# Fitting a nanobody to NADH-quinone oxidoreductase subunit C

A tryptophan on a helix marks this site on bacterial NADH-quinone oxidoreductase subunit C. Around it lie acidic side chains, a short strand and a loop rich in hydrophobic residues.

Target sequence: MKSSDPVVTRFKERFGDEILSVEEFRGQVAISVKSARVLDILRALRDDAECPFDMLADLTAVDYLRLDHPERFAVVYQLYSLLRNERIRIKAYVGEARCEIESAQALWGDANWLEREVWDLYGIRFLNHPDLRRILMPDNYTGHPLRKDYPLKGRGERSNFPKYTVEEPS

Starting nanobody: QLQLVESGGGLVQAGGSLRLSCTASGSVSYMGWFRQGPGKEREFVAYIHVKLGRTYYADSVKGRFTISRDNAKNTLYLQMNSLKSEDTAVYYCAAVGSDEDSDNVWGKGTRVTVSS

Here is the predicted structure of the unmutated complex.
């Protein structure tokens, strides 16, 4: 899909205030957005009359800690239109302090377990998810192991490994 | 009832290698390895999303451990190279069945001891 595609143009006209960037790489479009209206954005893409993105192919996250990035996390939605054989990536930026975003489960059922995976590994809360709980980690597991500041307590590798709490510098 | 059977633990010298296996009795959506060292809490080691093939590793094992799966045998592997004494632990296989309401299931564990 090209960034000049009519679906991208309609999206920019409708959601211009939400768009942080539009990137095209190797024939794939990625649009970075604020998180506050992500559900409206995703619904507009799912229900587009000419290029409906009716499939959620994947849902992942990125931790930008120690990179020069304005928000700590992104939730990354890979959408597919069966009608048009087209793909688009939506990156919704999520801050550390309010580490939350609206669940897409109501739009695509496949988001259910993928959002639980992101919650389990990164600790991004999905609001209005019907059953947001850990998927593989034990319920009493402390922390989220794919956070870049996650220390494993009692691992034995380095006793001076930095903690993300305020109690001690390494 | 989903069941997991681990094998392949043992005693190995530092710098050595072991391969752990975990066979599942039924269809699984997620599988992973955890470990619990002496006097420590259980910690994440590695994880695989079965359908999508995505893998993730704890930072402490990246580049030394490789998670993989033989779909025909319904078996998860953990190849552990360049073992350190800090890798001494009971290693547990965990999985989530394909039923949306499934809780995670754990194996009994297999002990790995790395001697210096």
């Amino acid at each position: 899909m090209k960034s000049s595609d009519p679906v991208v143009t309609r999206f920019k006209e409708r959601f211009g205030d939400e768009i942080l960037s539009v990137e095209e790489f190797r024939g794939q479009v990625a649009i970075s957005v604020k998180s506050a209206r992500v559900l409206d954005i995703l619904r507009a893409l799912r229900d587009d009359a000419e290029c409906p993105f009716d499939m959620l192919a994947d849902l992942t996250a990125v931790d930008y800690l120690r990179l020069d990035h304005p928000e700590r996390f992104a939730v990354v939605y890979q959408l597919y239109s069966l009608l048009r054989n087209e793909r688009i990536r939506i990156k919704a930026y999520v801050g550390e302090a309010r580490c939350e975003i609206e669940s897409a489960q109501a739009l695509w059922g496949d988001a259910n377990w993928l959002e639980r995976e992101v919650w389990d590994l990164y600790g991004i809360r999905f609001l209005n998810h019907p059953d947001l709980r850990r998927i593989l980690m034990p319920d009493n597991y402390t922390g989220h192991p794919l956070r870049k500041d996650y220390p494993l307590k009692g691992r034995g590798e380095r006793s001076n490994f930095p903690k993300y709490t305020v109690e001690e510098p390494s | 009832q989903l069941q997991l059977v681990e094998s392949g633990g043992g005693l190995v010298q530092a710098g050595g290698s072991l391969r752990l296996s975990c066979t599942a009795s039924g269809s699984v959506s997620y599988m992973g390895w955890f470990r619990q060292g002496p006097g420590k809490e259980r910690e994440f080691v590695a994880y695989i999303h079965v359908k999508l093939g995505r893998t993730y590793y704890a930072d402490s094992v990246k580049g030394r451990f490789t998670i993989s799966r033989d779909n025909a045998k319904n078996t998860l592997y953990l190849q552990m190279n360049s073992l350190k004494s800090e890798d001494t632990a009971v290693y547990y296989c965990a999985a989530v069945g394909s039923d949306e309401d499934s809780d995670n299931v754990w194996g009994k564990g297999t002990r790995v001891t790395v001697s210096s």

All structures and outcomes here are computed predictions, and real binding may differ. Numbering runs sequentially along each chain, without an antibody scheme. Each mutant is made from and compared with the incumbent, the best design so far. Substituted residues belong to the binder, and the partners they touch belong to the target.

## The acidic patch and the tryptophan

Is predicted binding diminished in the mutant with Leu52→Thr, Arg54→Tyr, Asp99→Gly and Asp103→Ser? Arg54 forms salt bridges with target Asp58 and Glu117, and Asp103 with Arg133; the other two make only glancing contact.

Yes, predicted binding is greatly diminished, and no reliable pose emerges. Removing both charged partners is a likely cause.

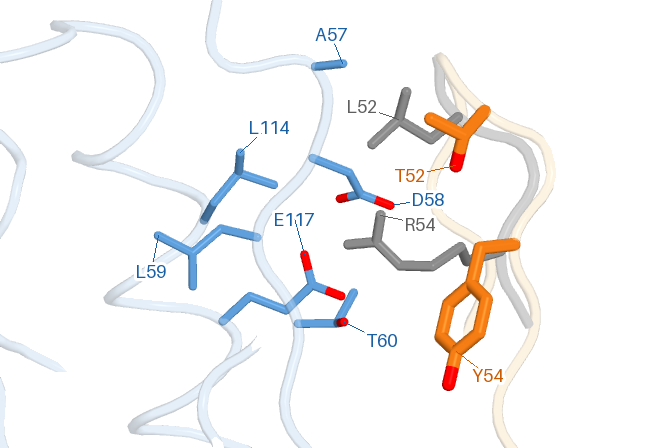
Arg54→Tyr and Leu52→Thr are overlaid on the earlier pose, with old side chains gray, new ones orange and target residues, including Asp58 and Glu117, blue. Only one of the repeated predictions is pictured each time, with dashes for its possible hydrogen bonds; the text goes by what most predictions agree on, which may be fewer bonds.

Do Ser29→Thr, Arg54→Met, Gly97→Asp and Ser98→Gly render the modelled binder less effective? Ser29 rests on target Trp113, which Gly97 and Ser98 only graze, while Arg54 bridges the two acids.

Yes, it is predicted to be far less effective, with no settled placement. Methionine is long but uncharged, so lost salt bridges may again be responsible.

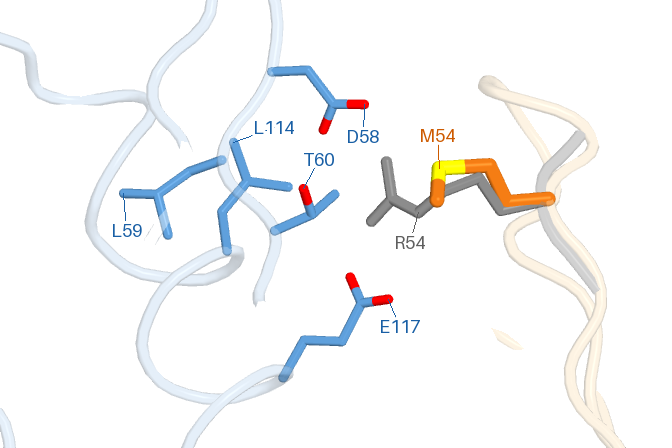
Arg54→Met is overlaid on the earlier pose beside target Asp58 and Glu117.

Which is expected to bind more strongly, the incumbent or the mutant with Val96→His, Glu100→Pro and Asn104→Ala? Val96 lies against target Trp113, Ile135 and Leu136. Glu100 skims Trp113 and Arg133, and Asn104 hydrogen-bonds to the Leu136 backbone.

The mutant is predicted to be stronger and becomes the incumbent. In a shifted pose, His96 hydrogen-bonds to Arg116, Ala104 rests on Leu136, and Pro100 meets Trp113 while making backbone hydrogen bonds with Arg116 and Arg133. Binder Tyr47 also gains a hydrogen bond to Asp120. Proline may steady the binder's loop, though no substitution can be credited alone.

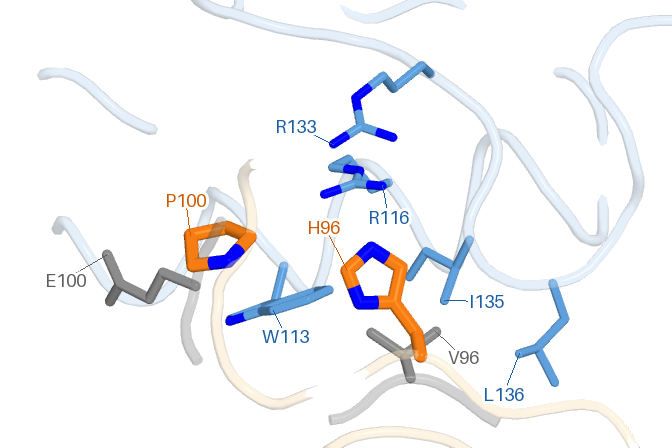
Val96→His and Glu100→Pro appear with target Trp113, Arg116 and Arg133.

## The helix face

Do Tyr30→Pro, Arg54→Glu, Ser98→Gly and Ser102→Tyr improve computed binding? Tyr30 hydrogen-bonds to target Glu117 and contacts Trp113, Ile135 and Leu136. Arg54 pairs with the acids, Ser98 grazes Trp113, and Ser102 has a backbone hydrogen bond with Arg133.

No, predicted binding is far worse, and the pose is uncertain. Proline cannot supply tyrosine's aromatic ring or hydroxyl, and glutamate probably repels the acidic patch.

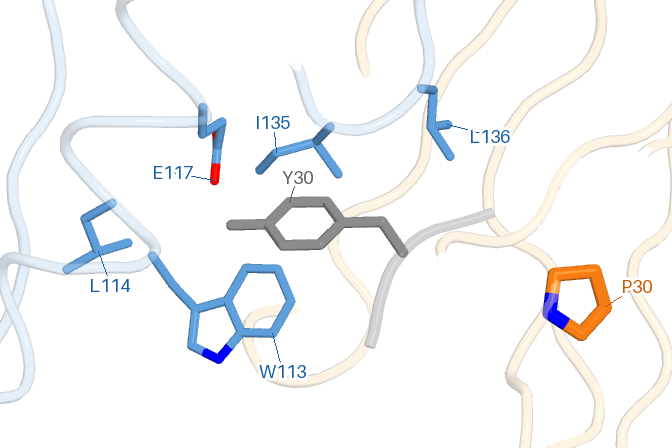
Tyr30→Pro is overlaid on the earlier pose near target Trp113, Glu117 and Ile135.

Do Tyr47→Lys and Asp103→Trp compromise modelled binding? Tyr47 bonds to target Asp120 and nestles against Leu121, Leu136 and Met137, while Asp103 pairs with Arg133.

Yes, severely in the prediction, which finds no dependable pose. Lysine probably covers the hydrophobic surface poorly, and tryptophan cannot form the salt bridge.

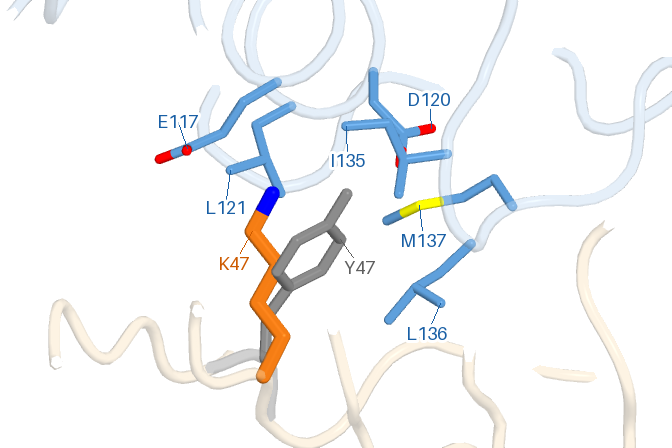
Tyr47→Lys is overlaid on the earlier pose near target Asp120, Leu121 and Leu136.

Is predicted binding diminished with Tyr30→Arg, Tyr47→Gln and Ser98→Gly? Both tyrosines span the target's helix and hydrophobic loop, whereas Ser98 hardly reaches Trp113.

Yes, computed binding falls steeply. The pose shifts, with Arg30 forming a salt bridge to Glu117 and Gln47 hydrogen-bonding to that acid instead of Asp120. Binder His96 and Ser102 lose their hydrogen bonds. New polar contacts apparently cannot make up for two aromatic rings.

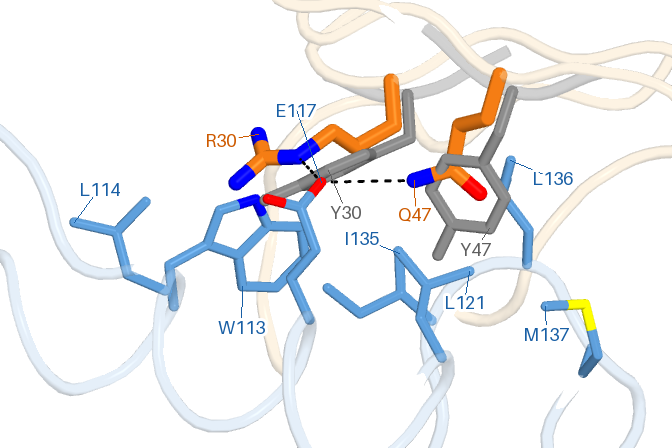
Tyr30→Arg and Tyr47→Gln appear with target Trp113, Glu117 and Leu136.

Do Tyr47→Val and Gly97→Lys make the modelled binder less effective? Tyr47 touches target Asp120, Leu121, Leu136 and Met137, and Gly97 brushes Trp113.

Yes, it is expected to be much less effective. Val47 reaches only Leu136, while Lys97 remains peripheral. The shortened side chain at 47 is the likelier cause.

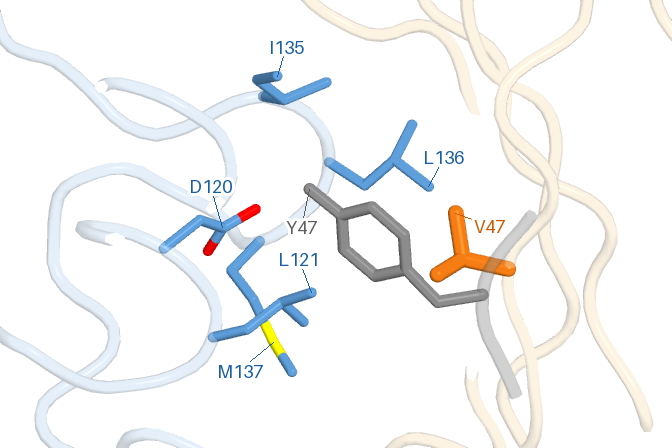
Tyr47→Val appears with target Asp120, Leu121, Leu136 and Met137.

## The strand and the hydrophobic loop

How does the mutant with Ser29→Ala, Met31→Glu, Leu52→Arg and Ser98→Thr rank against the incumbent? Ser29 rests on target Trp113. The other contacts are faint: Met31 with Leu136, Leu52 with Asp58 and Leu114, and Ser98 with Trp113.

The mutant is modelled as stronger, and all four substitutions carry forward. Arg52 forms a salt bridge with Asp58, hydrogen-bonds to the Ala57 backbone and lies against Leu114. It plausibly drives the gain, since the other three keep much the same contacts, but it is not tested alone. Binder His96 loses its bond to Arg116.

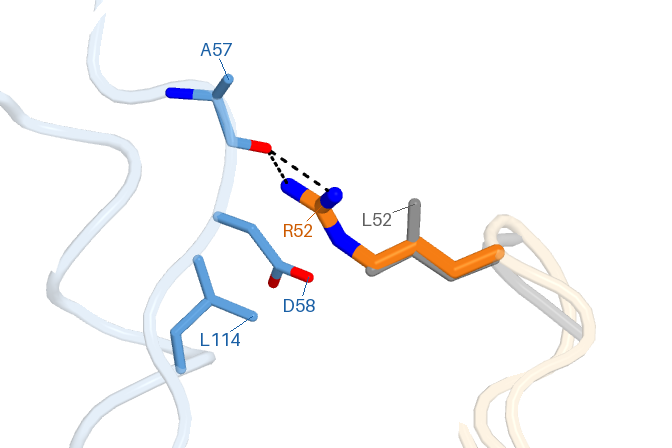
Leu52→Arg appears with target Ala57, Asp58 and Leu114.

Are Glu31→Met, Arg52→Leu, His96→Val and Ala104→Ser expected to improve binding? Arg52 grips the target strand, His96 contacts Trp113 and Ile135, and Ala104 rests on Leu136, which Glu31 grazes.

No, predicted binding is worse. Ser104 gains a hydrogen bond to the Leu136 backbone, but Leu52 scarcely engages the strand, and the shifted pose separates binder Tyr47 from Asp120. Those losses probably outweigh the new bond.

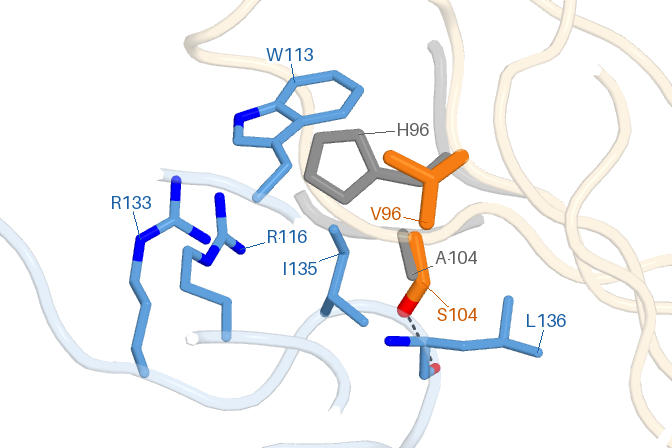
His96→Val and Ala104→Ser appear with target Trp113, Ile135 and Leu136.

## Between helix and loops

Do Tyr30→Thr, Tyr47→Phe, Gly97→Asn and Ala104→Gly compromise predicted binding? The tyrosines hydrogen-bond to target Glu117 and Asp120, respectively. Gly97 skims Trp113, and Ala104 meets Leu136.

Yes, modelled binding suffers greatly, with no trustworthy pose. Losing the ring at 30 and the hydroxyl at 47 could both contribute.

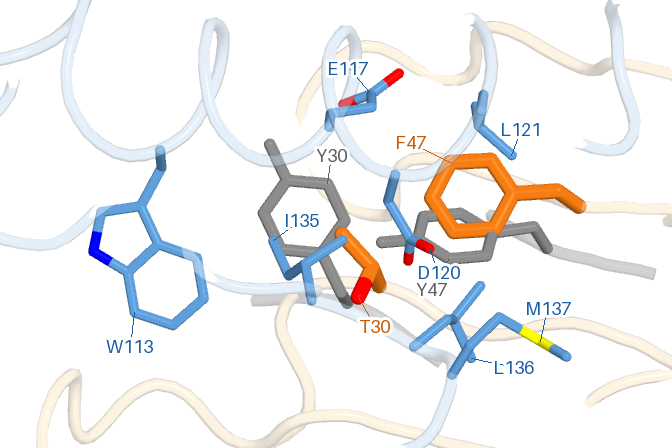
Tyr47→Phe and Tyr30→Thr appear with target Trp113, Glu117 and Asp120.

Is computed binding diminished with Tyr30→Ile, His49→Lys, Tyr56→Arg and Pro100→Tyr? Tyr30 spans helix and loop, and His49 grazes target Leu114 and Glu117. Tyr56 bonds to Glu117 and covers Leu121 and Leu146, while Pro100 sits on Trp113.

Yes, predicted binding is sharply diminished. Lys49 pairs with Asp58 and Glu117, and Tyr100 preserves proline's contacts. However, Ile30 retains only Glu117, Arg56 only Leu146, and binder Tyr47 leaves Asp120 and Leu136. Added salt bridges again seem a poor trade for aromatic packing.

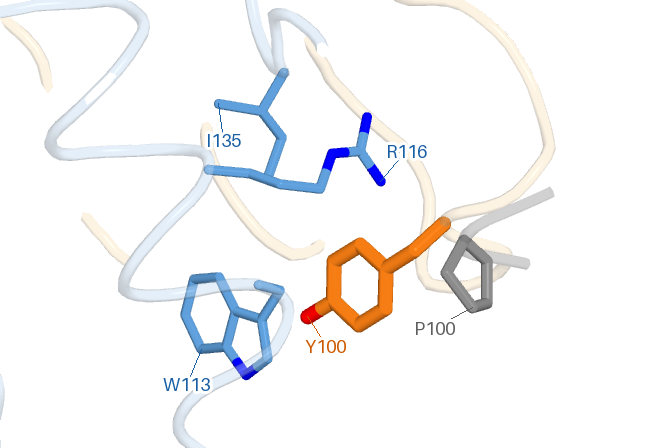
Pro100→Tyr appears with target Trp113, Arg116 and Ile135.

Are Tyr56→Met, Ala94→Leu and His96→Tyr expected to render the binder less effective? Tyr56 contacts target Glu117, Leu121 and Leu146, Ala94 just reaches Leu136, and His96 lies against Trp113 and Ile135.

Yes, it is computed to be far less effective, with its placement unresolved. Methionine lacks the bonding hydroxyl, and larger residues at 94 and 96 may crowd the interface.

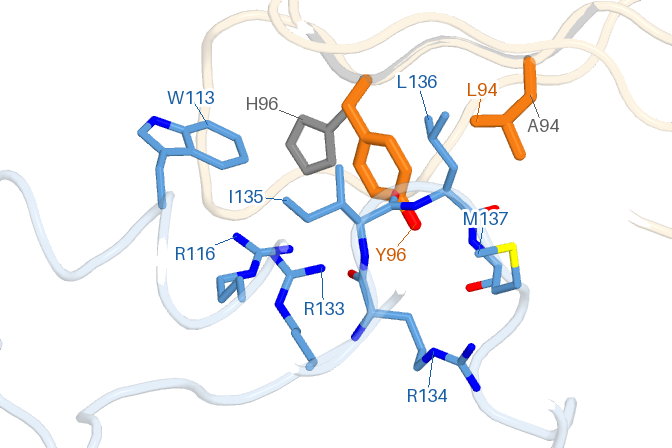
His96→Tyr and Ala94→Leu are overlaid on the earlier pose near target Trp113, Ile135 and Leu136.

Which is modelled as stronger, the incumbent or the mutant with Tyr30→Phe, Arg52→Leu, Arg54→Asn and Tyr56→Met? Both arginines pair with target Asp58, and Arg54 joins both tyrosines at Glu117.

The incumbent is predicted to be much stronger, and the mutant finds no convincing pose. Stripping so many partners from the acids probably explains this, so little can be concluded about phenylalanine itself.

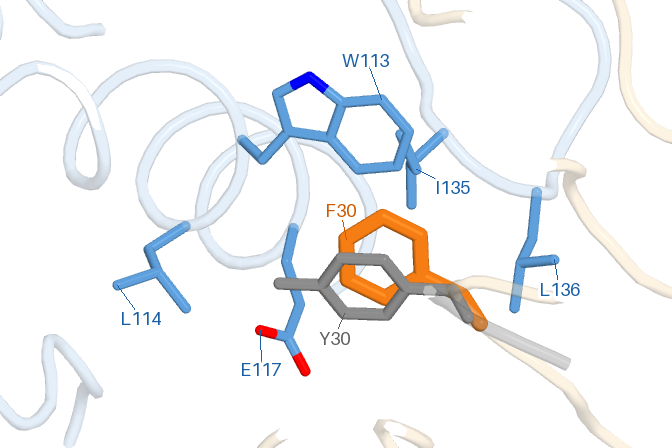
Tyr30→Phe appears with target Trp113, Glu117 and Ile135.

Do Tyr56→Val, His96→Phe, Gly97→Ile and Ser102→Tyr improve predicted binding? Tyr56 links target Glu117, Leu121 and Leu146. His96 rests on Trp113, Gly97 brushes it, and Ser102 makes a backbone hydrogen bond with Arg133.

No, expected binding is far worse, without a clear pose. Valine is probably too short to replace Tyr56, and three bulkier residues may distort the binder's loop.

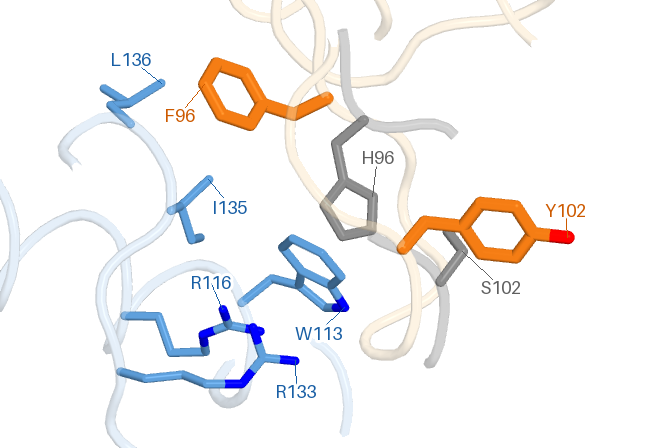
His96→Phe and Ser102→Tyr appear with target Trp113, Arg116 and Arg133.

## Around target Glu117 and Arg133

Do Val28→Thr and His49→Asn compromise computed binding? Val28 has no consistent target contact, and His49 lightly touches Leu114 and Glu117.

No, predicted binding improves, and this mutant becomes the incumbent. Asn49 hydrogen-bonds to Glu117, Thr28 still lacks a steady partner, and binder Tyr47 loses contact with Met137. A compact amide may suit this position by reaching the acid without displacing the tyrosines, although an indirect effect of Thr28 remains possible.

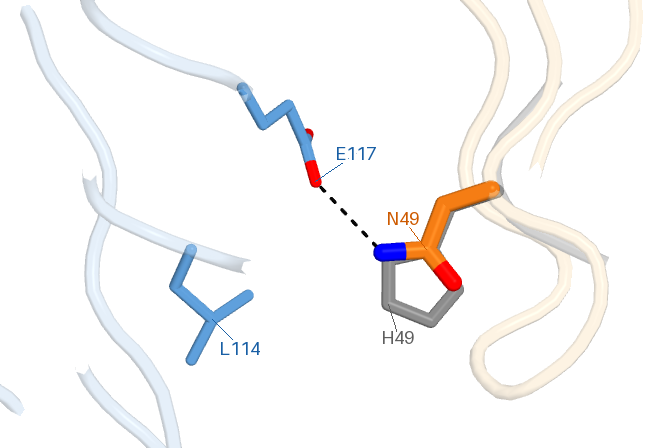
His49→Asn appears with target Leu114 and Glu117.

Is predicted binding diminished with Tyr30→Met, Arg52→Asp and Pro100→Asp? Tyr30 bonds to target Glu117, Arg52 pairs with Asp58, and Pro100 engages Trp113, Arg116 and Arg133.

Yes, modelled binding drops greatly. Met30 keeps some packing but no hydrogen bond, Asp52 sits near the like-charged Asp58, and Asp100 retains only the Arg116 bond. In the shifted pose, binder Tyr47 trades Asp120 for Glu117, and Tyr56 loses its hydrogen bond. Repulsion probably compounds these losses.

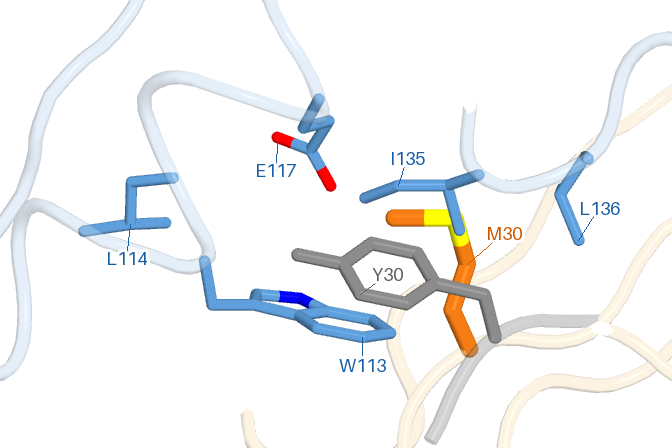
Tyr30→Met appears with target Trp113, Glu117 and Ile135.

Do His96→Val, Thr98→Ser and Asp101→Arg make the modelled binder less effective? His96 contacts target Trp113 and Ile135, and Thr98 grazes Trp113. Asp101 lies near Asp131 and makes a backbone hydrogen bond with Arg133.

No, it is predicted to be about equally effective, so the incumbent stays. The pose shifts, but Val96 keeps the packing and Arg101 the backbone bond, suggesting some tolerance at both positions. Removing the like charge near Asp131 brings no evident net gain.

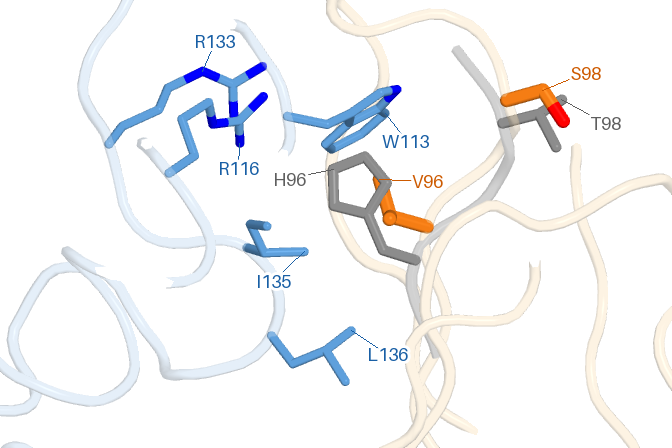
His96→Val and Thr98→Ser appear with target Trp113, Arg133 and Ile135.

How does the mutant with Arg54→Tyr, Tyr56→Met and Ala104→Trp rank against the incumbent? Arg54 bridges target Asp58 and Glu117, Tyr56 contacts Glu117, Leu121 and Leu146, and Ala104 meets Leu136.

The incumbent is predicted to bind far more strongly, and the mutant cannot be placed reliably. Lost partners for the acids are a likely cause, perhaps along with crowding by tryptophan.

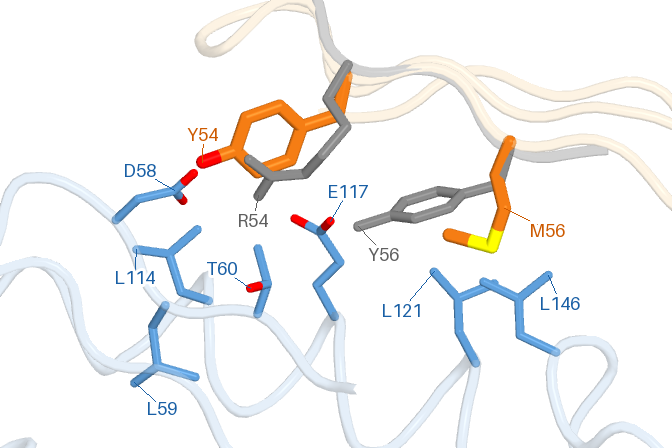
Tyr56→Met and Arg54→Tyr are overlaid on the earlier pose near target Asp58, Glu117, Leu121 and Leu146.

## The whole interface

The best design carries Val28→Thr, Ser29→Ala, Met31→Glu, His49→Asn, Leu52→Arg, Val96→His, Ser98→Thr, Glu100→Pro and Asn104→Ala. It is predicted to bind far better than the start, with a confidently modelled interface.

Final sequence: QLQLVESGGGLVQAGGSLRLSCTASGSTAYEGWFRQGPGKEREFVAYINVKRGRTYYADSVKGRFTISRDNAKNTLYLQMNSLKSEDTAVYYCAAHGTDPDSDAVWGKGTRVTVSS

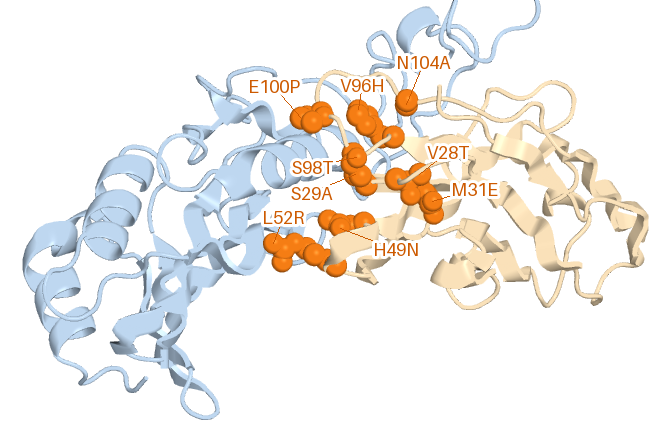
The final complex shows the target in pale blue and the binder in pale orange, with side chains that differ from the start as orange spheres.

The predictions favor tyrosines at binder positions 30, 47 and 56, whose rings cover target Trp113, Leu121, Ile135, Leu136 and Leu146 while they hydrogen-bond to Glu117 and Asp120. They also favor arginines at 52 and 54 facing the acidic patch, with a small amide at 49.

In the binder's long loop, the favored arrangement has proline at 100 against Trp113, aspartate at 103 opposite Arg133 and alanine at 104 against Leu136. Histidine or valine appears to serve at 96. Binder Phe34, Phe44 and Trp106 add hydrophobic contact but are never varied.

Because every mutant combines substitutions, these preferences are inferences. Taken together, the predictions argue against acids at 52 or 54, an uncharged residue at 54, large aromatics at 96 or 104, and giving up any of the three tyrosines, even for a new salt bridge.